Researcher: The target is an HTH arsR-type domain-containing protein, or possibly one domain of it: MEDRLSRVFAALADPTRRDMVARLAVADATVNELAEPYSVTVQAVSKHLKVLEDAGLVSRSREAQRRPVHLEAEVFDLMTKWIERYRREAEQRYRRLDAVLAELATEDDQQTRNEGEAS

The starting design is a 65-residue minibinder: SEEFEATLDKFEEAIENGDLEAAEKYSKKLIRLIRRIPDPEEKAEQADRLLELFVKLFEALQAAQ

Predicted structure:
Amino acid sequence: MEDRLSRVFAALADPTRRDMVARLAVADATVNELAEPYSVTVQAVSKHLKVLEDAGLVSRSREAQRRPVHLEAEVFDLMTKWIERYRREAEQRYRRLDAVLAELATEDDQQTRNEGEAS
Amino acid sequence: SEEFEATLDKFEEAIENGDLEAAEKYSKKLIRLIRRIPDPEEKAEQADRLLELFVKLFEALQAAQ
Repeated sequence: MEDRLSRVFAALADPTRRDMVARLAVADATVNELAEPYSVTVQAVSKHLKVLEDAGLVSRSREAQRRPVHLEAEVFDLMTKWIERYRREAEQRYRRLDAVLAELATEDDQQTRNEGEAS
Repeated sequence: SEEFEATLDKFEEAIENGDLEAAEKYSKKLIRLIRRIPDPEEKAEQADRLLELFVKLFEALQAAQ
């Protein structure tokens, strides 16, 4: 199981953090710009950003006096790659099972046919 | 848009049915549709809705393990 994806999804379980990531996917923003729509303190937004930063989703620029928050990973790329990998792994498990079941069916058919001919 | 809403419904249905092939297909379509939204506030709103469904899928798959 991939620990990074678990941290990402845990961070995004909170509706406020999801909305913040969605806004950052459109454009970089300062902490003040992120706080404005929620009518909450800069401190409250900074706590959410710390969780996102610890999950590797965002960073804060040390440049310029604006200090924009930047989305580090294309979040949608991570998620589509996760679905594809999960599907592929599930298909591999089914392929192994199908091969075993096909082998068992062939053995049964061969046994039944041989017994019928001897009779 | 009507196309976005219809595709979002299909993605949610795929999640509920555990249809991973459909989930992959419709999530990729939703991402393409979001990128075409010219209004940044609408784009962010639709991106938020898509992220919520990805979280729902993740939670459903975790519960199945």

How does it sit?

Modeller: All the structures and binding effects here are computed from models, not measured. The binder lays helices 2 and 3 against a helical surface. Binder L51, F54, V55, L57 and F58 meet a hydrophobic patch that includes target F9, L12, F76, M79, W82 and I83. At the edges, binder E24 and E52 form salt bridges with target R87 and R18.

Researcher: Take E to R at position 21 with F to Y at position 58. Binder E21 grazes target R87, and F58 rests on target S6, F9 and W82. Briefly, what happens to binding?

Modeller: It's predicted to improve, and this becomes the running best. Binder R21 lies against target R87 despite the like charge and forms a salt bridge with E91. Y58 keeps an aromatic ring on target F9 and W82. The new charge pair may help, but the edits come together, so neither can take the credit.

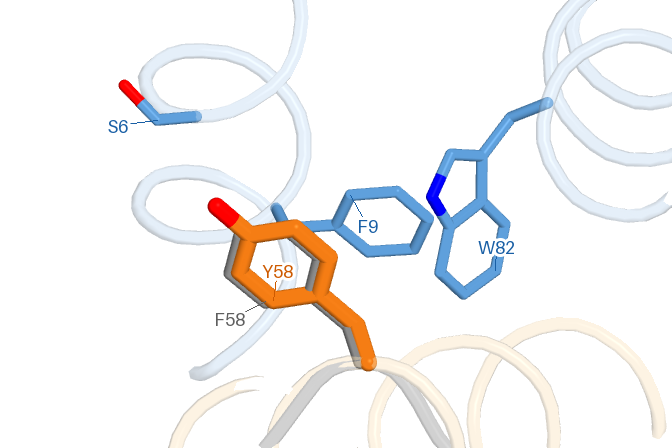
F to Y at position 58 beside target S6, F9 and W82, with the old side chain gray, the new one orange and target residues blue. The close-ups each come from a single predicted structure, whose polar contacts are dashed; the discussion ignores those that don't recur across predictions.

Researcher: Does Y to M at position 58, replacing that ring between target F9 and W82, help or hurt?

Modeller: It hurts predicted binding badly. Methionine reaches the same residues, but a flexible chain probably cannot match a broad, rigid ring against these aromatic neighbours. Y58 stays.

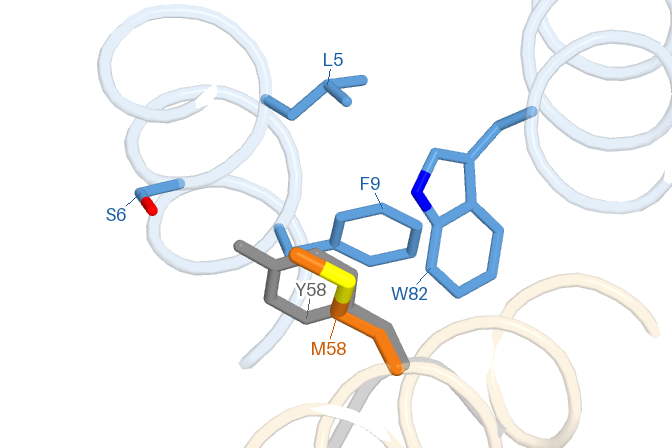
Y to M at position 58, with target L5, S6, F9 and W82.

Researcher: Binder L20 lies on target Y86 and R87, and A44 on target R23. Is L to Q at position 20 with A to V at position 44 an upgrade?

Modeller: No, it's a predicted downgrade. Q20 adds target A90 and V44 adds A22 and V26, while binder D48 loses its hydrogen bond to the target D19 backbone. A polar amide may suit the Y86 ring less well than leucine, though neither edit is isolated.

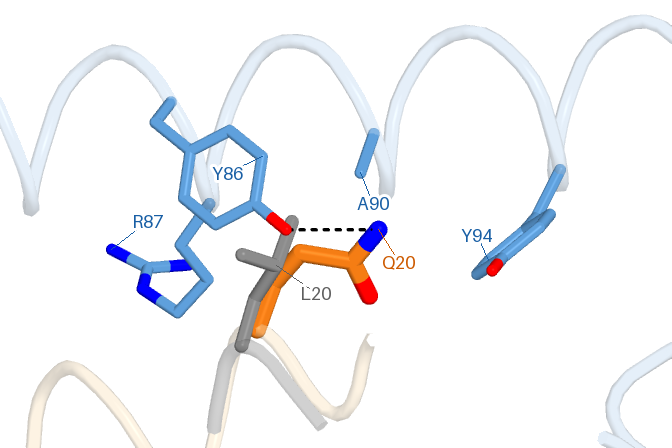
L to Q at position 20, with target Y86, R87, A90 and Y94.

Researcher: Binder E24 touches target I83 and E84 and pairs with R87, while L61 sits on target W82 and Y86. Does E to R at position 24 with L to V at position 61 gain binding?

Modeller: No, it loses a great deal of predicted binding. R24 pairs with target E84 instead of R87, and V61 keeps leucine's partners. The salt bridge may be a poor trade, or the shorter valine may fit loosely.

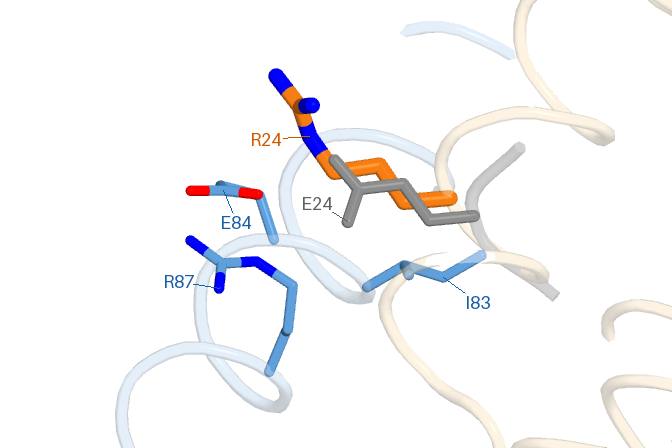
E to R at position 24, with target I83, E84 and R87.

Researcher: Consider A to L at position 44, by target R23, with L to I at position 51, which nestles among target V21, A22, F76 and M79. Does that compromise binding?

Modeller: Yes, severely in the prediction, and no reliable bound arrangement emerges. Isoleucine branches close to the backbone and might fit that pocket poorly, but L44 could also be responsible.

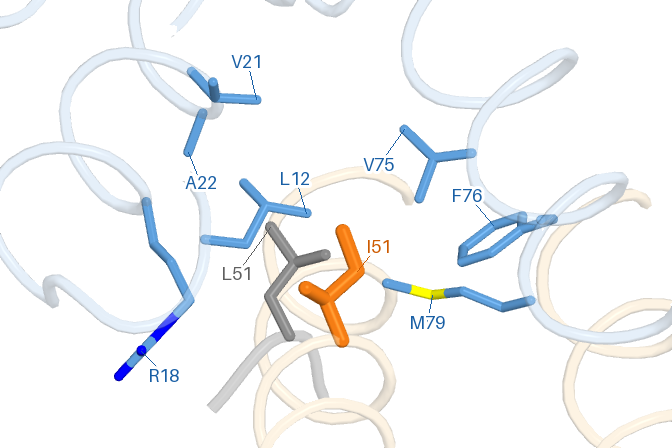
L to I at position 51, with target L12, R18, V21, A22, V75, F76 and M79.

Researcher: Would L to K at position 51 alone, in that same pocket, be preferred for engaging the target?

Modeller: No, the running best is predicted to bind far better. The model cannot place this variant with confidence. Burying a charge among hydrophobic residues is the likely cost.

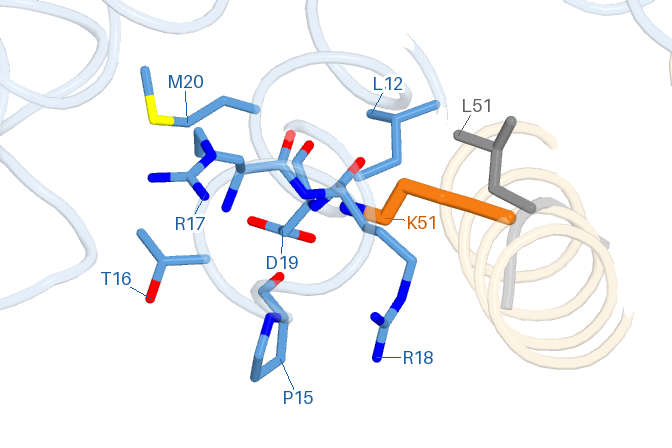
L to K at position 51, overlaid on the earlier design's pose, with target L12, P15, T16, R17, R18, D19 and M20.

Researcher: Binder S27 only brushes target T80 and I83. In brief, what does S to L at position 27 do?

Modeller: It sharply impairs predicted binding. L27 presses on target M79, T80 and I83, but binder K28 leaves T80, and L50 and L51 leave F76. I infer that there is little room here, so the added bulk shifts the surrounding packing.

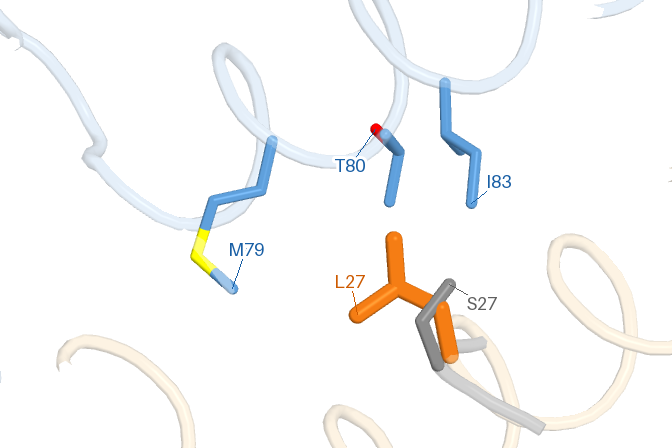
S to L at position 27, with target M79, T80 and I83.

Researcher: Does L to W at position 20, on target Y86 and R87, with A to M at position 44, on target R23, help or hurt?

Modeller: It hurts in the model. W20 finds no new partners, and M44 adds target A22. Elsewhere, binder R35 gains a salt bridge to target D77, but E24 loses target I83 and L51 loses A22. The larger side chains may nudge the helices out of place.

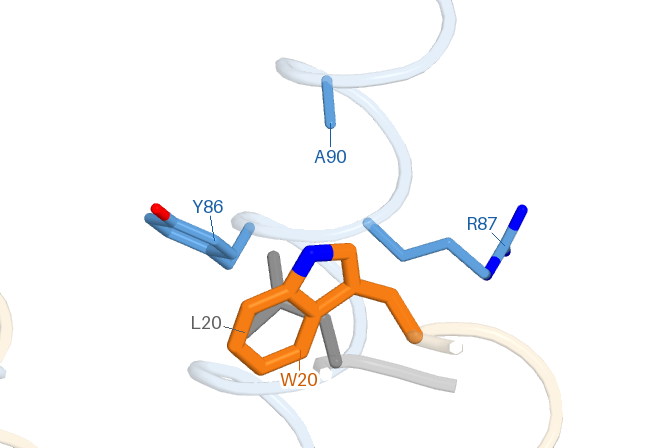
L to W at position 20, with target Y86, R87 and A90.

Researcher: Binder K28 leans on target T80, and Y58 on F9 and W82. Is K to I at position 28 with Y to L at position 58 an upgrade?

Modeller: No, it's a steep predicted downgrade, with no dependable placement on the target. Losing the ring at 58 is a plausible cause, given the methionine result, though I28 may contribute.

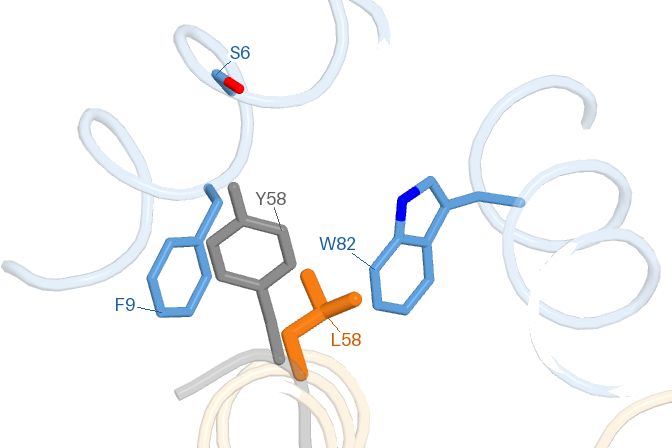
Y to L at position 58, with target S6, F9 and W82.

Researcher: Binder R21 touches target R87 and pairs with E91, and A44 meets R23. Does R to Y at position 21 with A to I at position 44 gain binding?

Modeller: No, predicted binding is about neutral, so the running best stands. Y21 lies on target R87 and E91 and hydrogen-bonds to E91, perhaps standing in for the salt bridge. I44 spreads over target A22, R23 and V26. Both sites seem tolerant, unless the effects cancel.

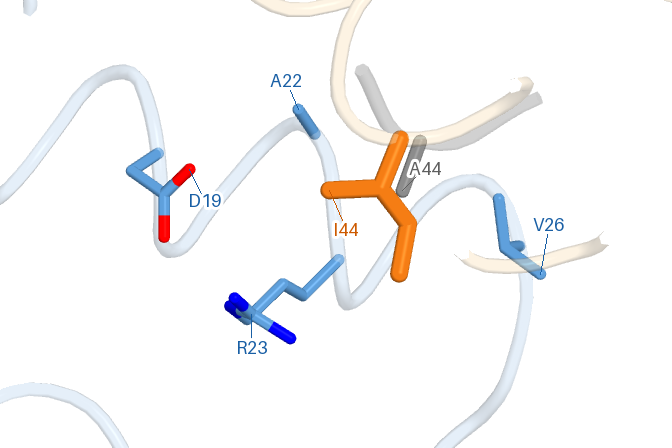
A to I at position 44, with target D19, A22, R23 and V26.

Researcher: Binder P40 hardly reaches target V26. Does P to G at position 40 compromise binding?

Modeller: No, it roughly matches the running best in the prediction, and isn't kept. Glycine is just as marginal against V26, which suggests that this position contributes little.

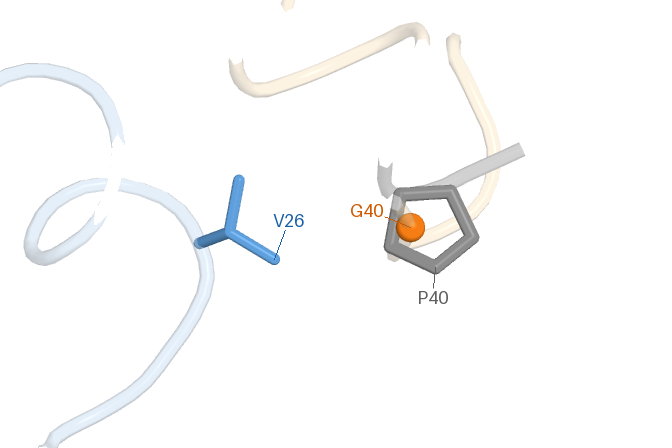
P to G at position 40, with target V26.

Researcher: Binder I31 touches target F76, and A47 touches A22 and F76. Would I to L at position 31 with A to L at position 47 be preferred?

Modeller: Yes, it's predicted to bind better and becomes the running best. The leucines keep the same partners, while binder L50 and F54 come off target F76 and L51 shifts from A22 toward R18. The new pair may fill the space around F76 more snugly, though their shares can't be separated.

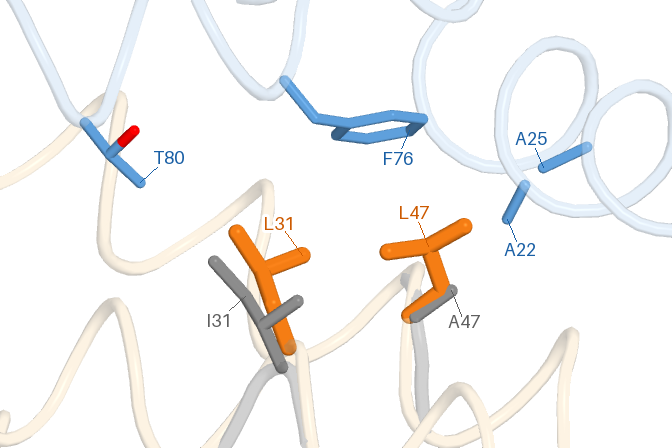
A to L at position 47 and I to L at position 31, with target A22, A25, F76 and T80.

Researcher: Binder E52 lies along target R18, and L57 covers W82 and I83. Briefly, what about E to G at position 52 with L to A at position 57?

Modeller: That impairs predicted binding. G52 scarcely meets target R18, A57 keeps only W82, and binder F54 also loses I83. Thinner packing could explain it, as could glycine destabilizing the helix.

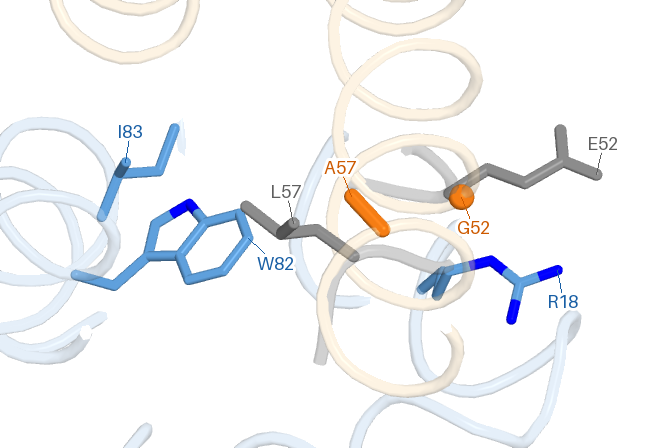
L to A at position 57 and E to G at position 52, with target R18, W82 and I83.

Researcher: Binder I37 is in a loop with no lasting target contact, and V55 rests on target L12. Does I to S at position 37 with V to I at position 55 help or hurt?

Modeller: It's predicted to hurt. I55 adds target F9 and S37 stays clear of the target, while binder K43 loses V26 and D48 loses its hydrogen bond. Isoleucine may crowd the site, or serine may weaken the binder's own fold. The contacts don't settle it.

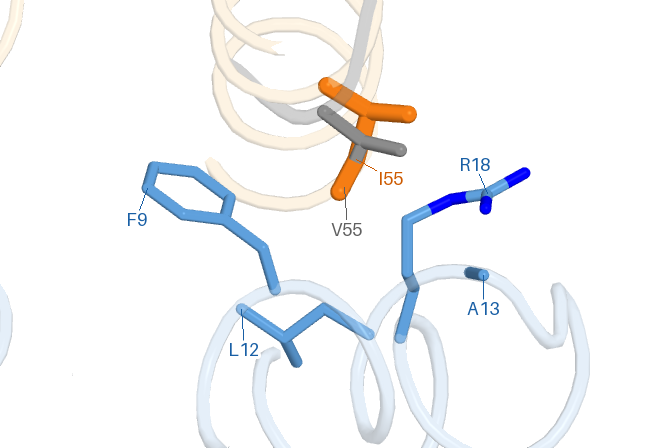
V to I at position 55, with target F9, L12, A13 and R18.

Researcher: Binder A23 skims target I83, and Y58 now contacts L5, F9 and W82. Is A to H at position 23 with Y to I at position 58 an upgrade?

Modeller: No, it's a large predicted downgrade, and the binding arrangement is uncertain. That again fits a need for a ring at 58, although histidine might also crowd target I83.

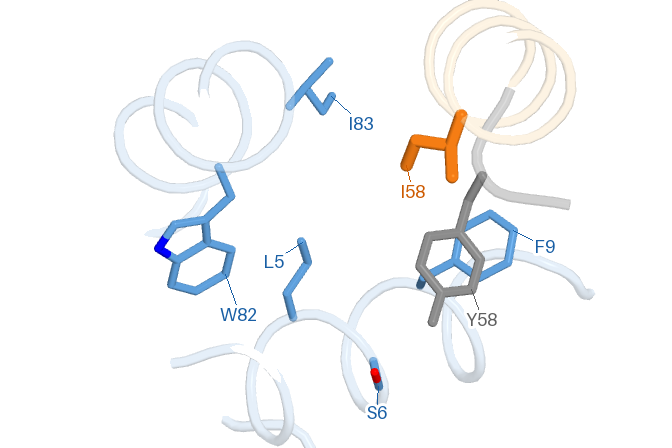
Y to I at position 58, with target L5, S6, F9, W82 and I83.

Researcher: Binder L47 sits against target A22 and F76. Should L to V at position 47 count as a gain of binding?

Modeller: Yes, it gains predicted binding and is the new running best. V47 keeps both partners and adds target A25, even as binder D48 loses its hydrogen bond. A compact, branched side chain probably fits this hollow better than leucine.

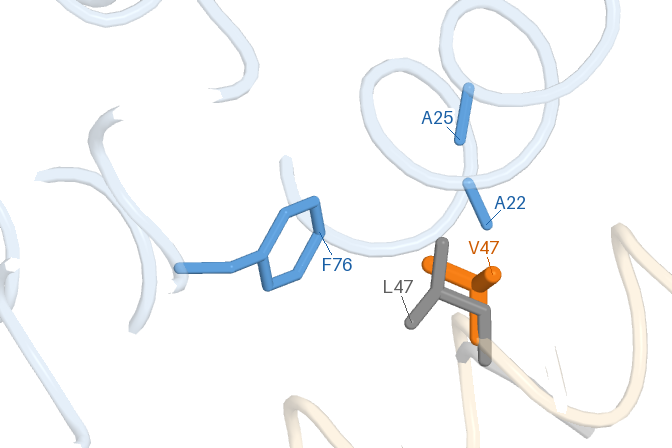
L to V at position 47, with target A22, A25 and F76.

Researcher: Binder D48 is near the like-charged target D19, and Y58 is on F9 and W82. Does D to F at position 48 with Y to M at position 58 compromise binding?

Modeller: Yes, heavily, according to the model. F48 removes the charge clash and covers target P15, R18 and D19, but M58 loses W82 and binder F54 loses F9. Methionine is already costly alone, so it is the likelier cause, and F48's own effect remains unknown.

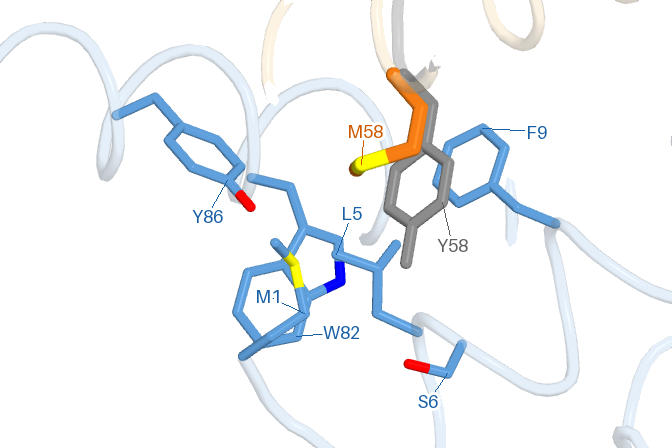
Y to M at position 58, with target M1, L5, S6, F9, W82 and Y86.

Researcher: Would P to N at position 40, at the fringe of target V26, be preferred?

Modeller: No, neither is predicted to bind appreciably better, so proline stays. Asparagine also only grazes V26, consistent with a peripheral position.

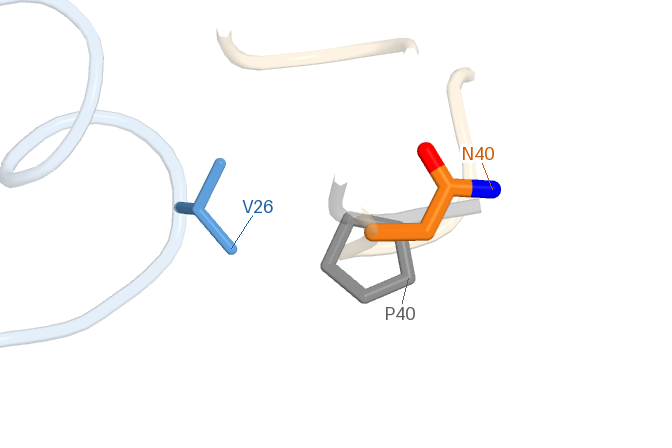
P to N at position 40, with target V26.

Researcher: Binder A44 now lightly touches target A22, R23 and V26. In short, how does A to S at position 44 affect binding?

Modeller: It has essentially no predicted effect and isn't kept. S44 hydrogen-bonds to the target A22 backbone and binder Y58 to target S6, while F54 loses F9. Such bonds may only replace ones made with water.

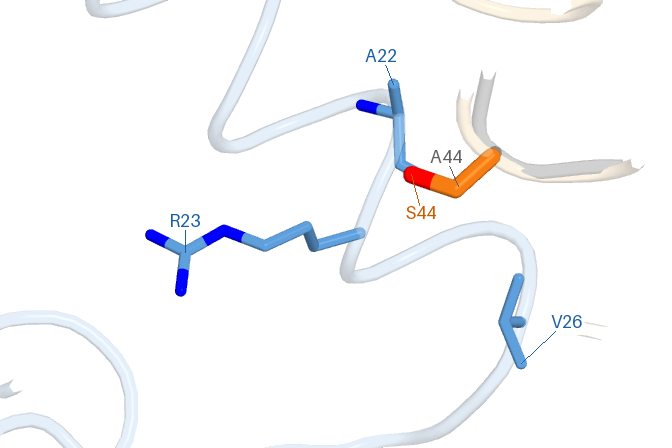
A to S at position 44, with target A22, R23 and V26.

Researcher: Which design is best overall?

Modeller: The one carrying R21, L31, V47 and Y58. It is predicted to bind far better than the start, with a confidently modelled interface.

Its sequence is: SEEFEATLDKFEEAIENGDLRAAEKYSKKLLRLIRRIPDPEEKAEQVDRLLELFVKLYEALQAAQ

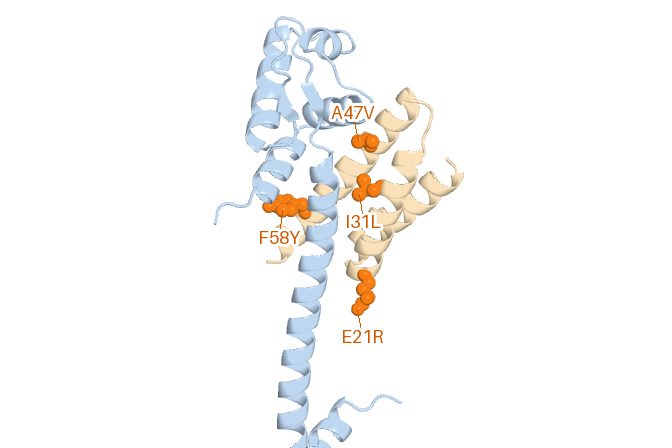
The final complex, with the target pale blue, the binder pale orange and side chains that differ from the start as orange spheres.

Researcher: So what does this target want from a binder?

Modeller: The predictions favor a closely fitted hydrophobic face. The clearest preferences are an aromatic ring at binder position 58 against target F9 and W82, leucine at 51 by target L12, V21 and F76, and valine at 47 among target A22, A25 and F76. Binder L20, L31, F54, V55, L57 and L61 complete that face, though none is tested alone.

At the rim, the favored design pairs binder R21 with target E91, E24 with R87, and K28 with E84. Binder positions 40 and 44 seem to offer little gain.

The predictions argue against a non-aromatic residue at 58, a buried charge at 51 and leucine's bulk at 27. Extra contacts alone don't guarantee better predicted binding, and fit appears to matter more than size.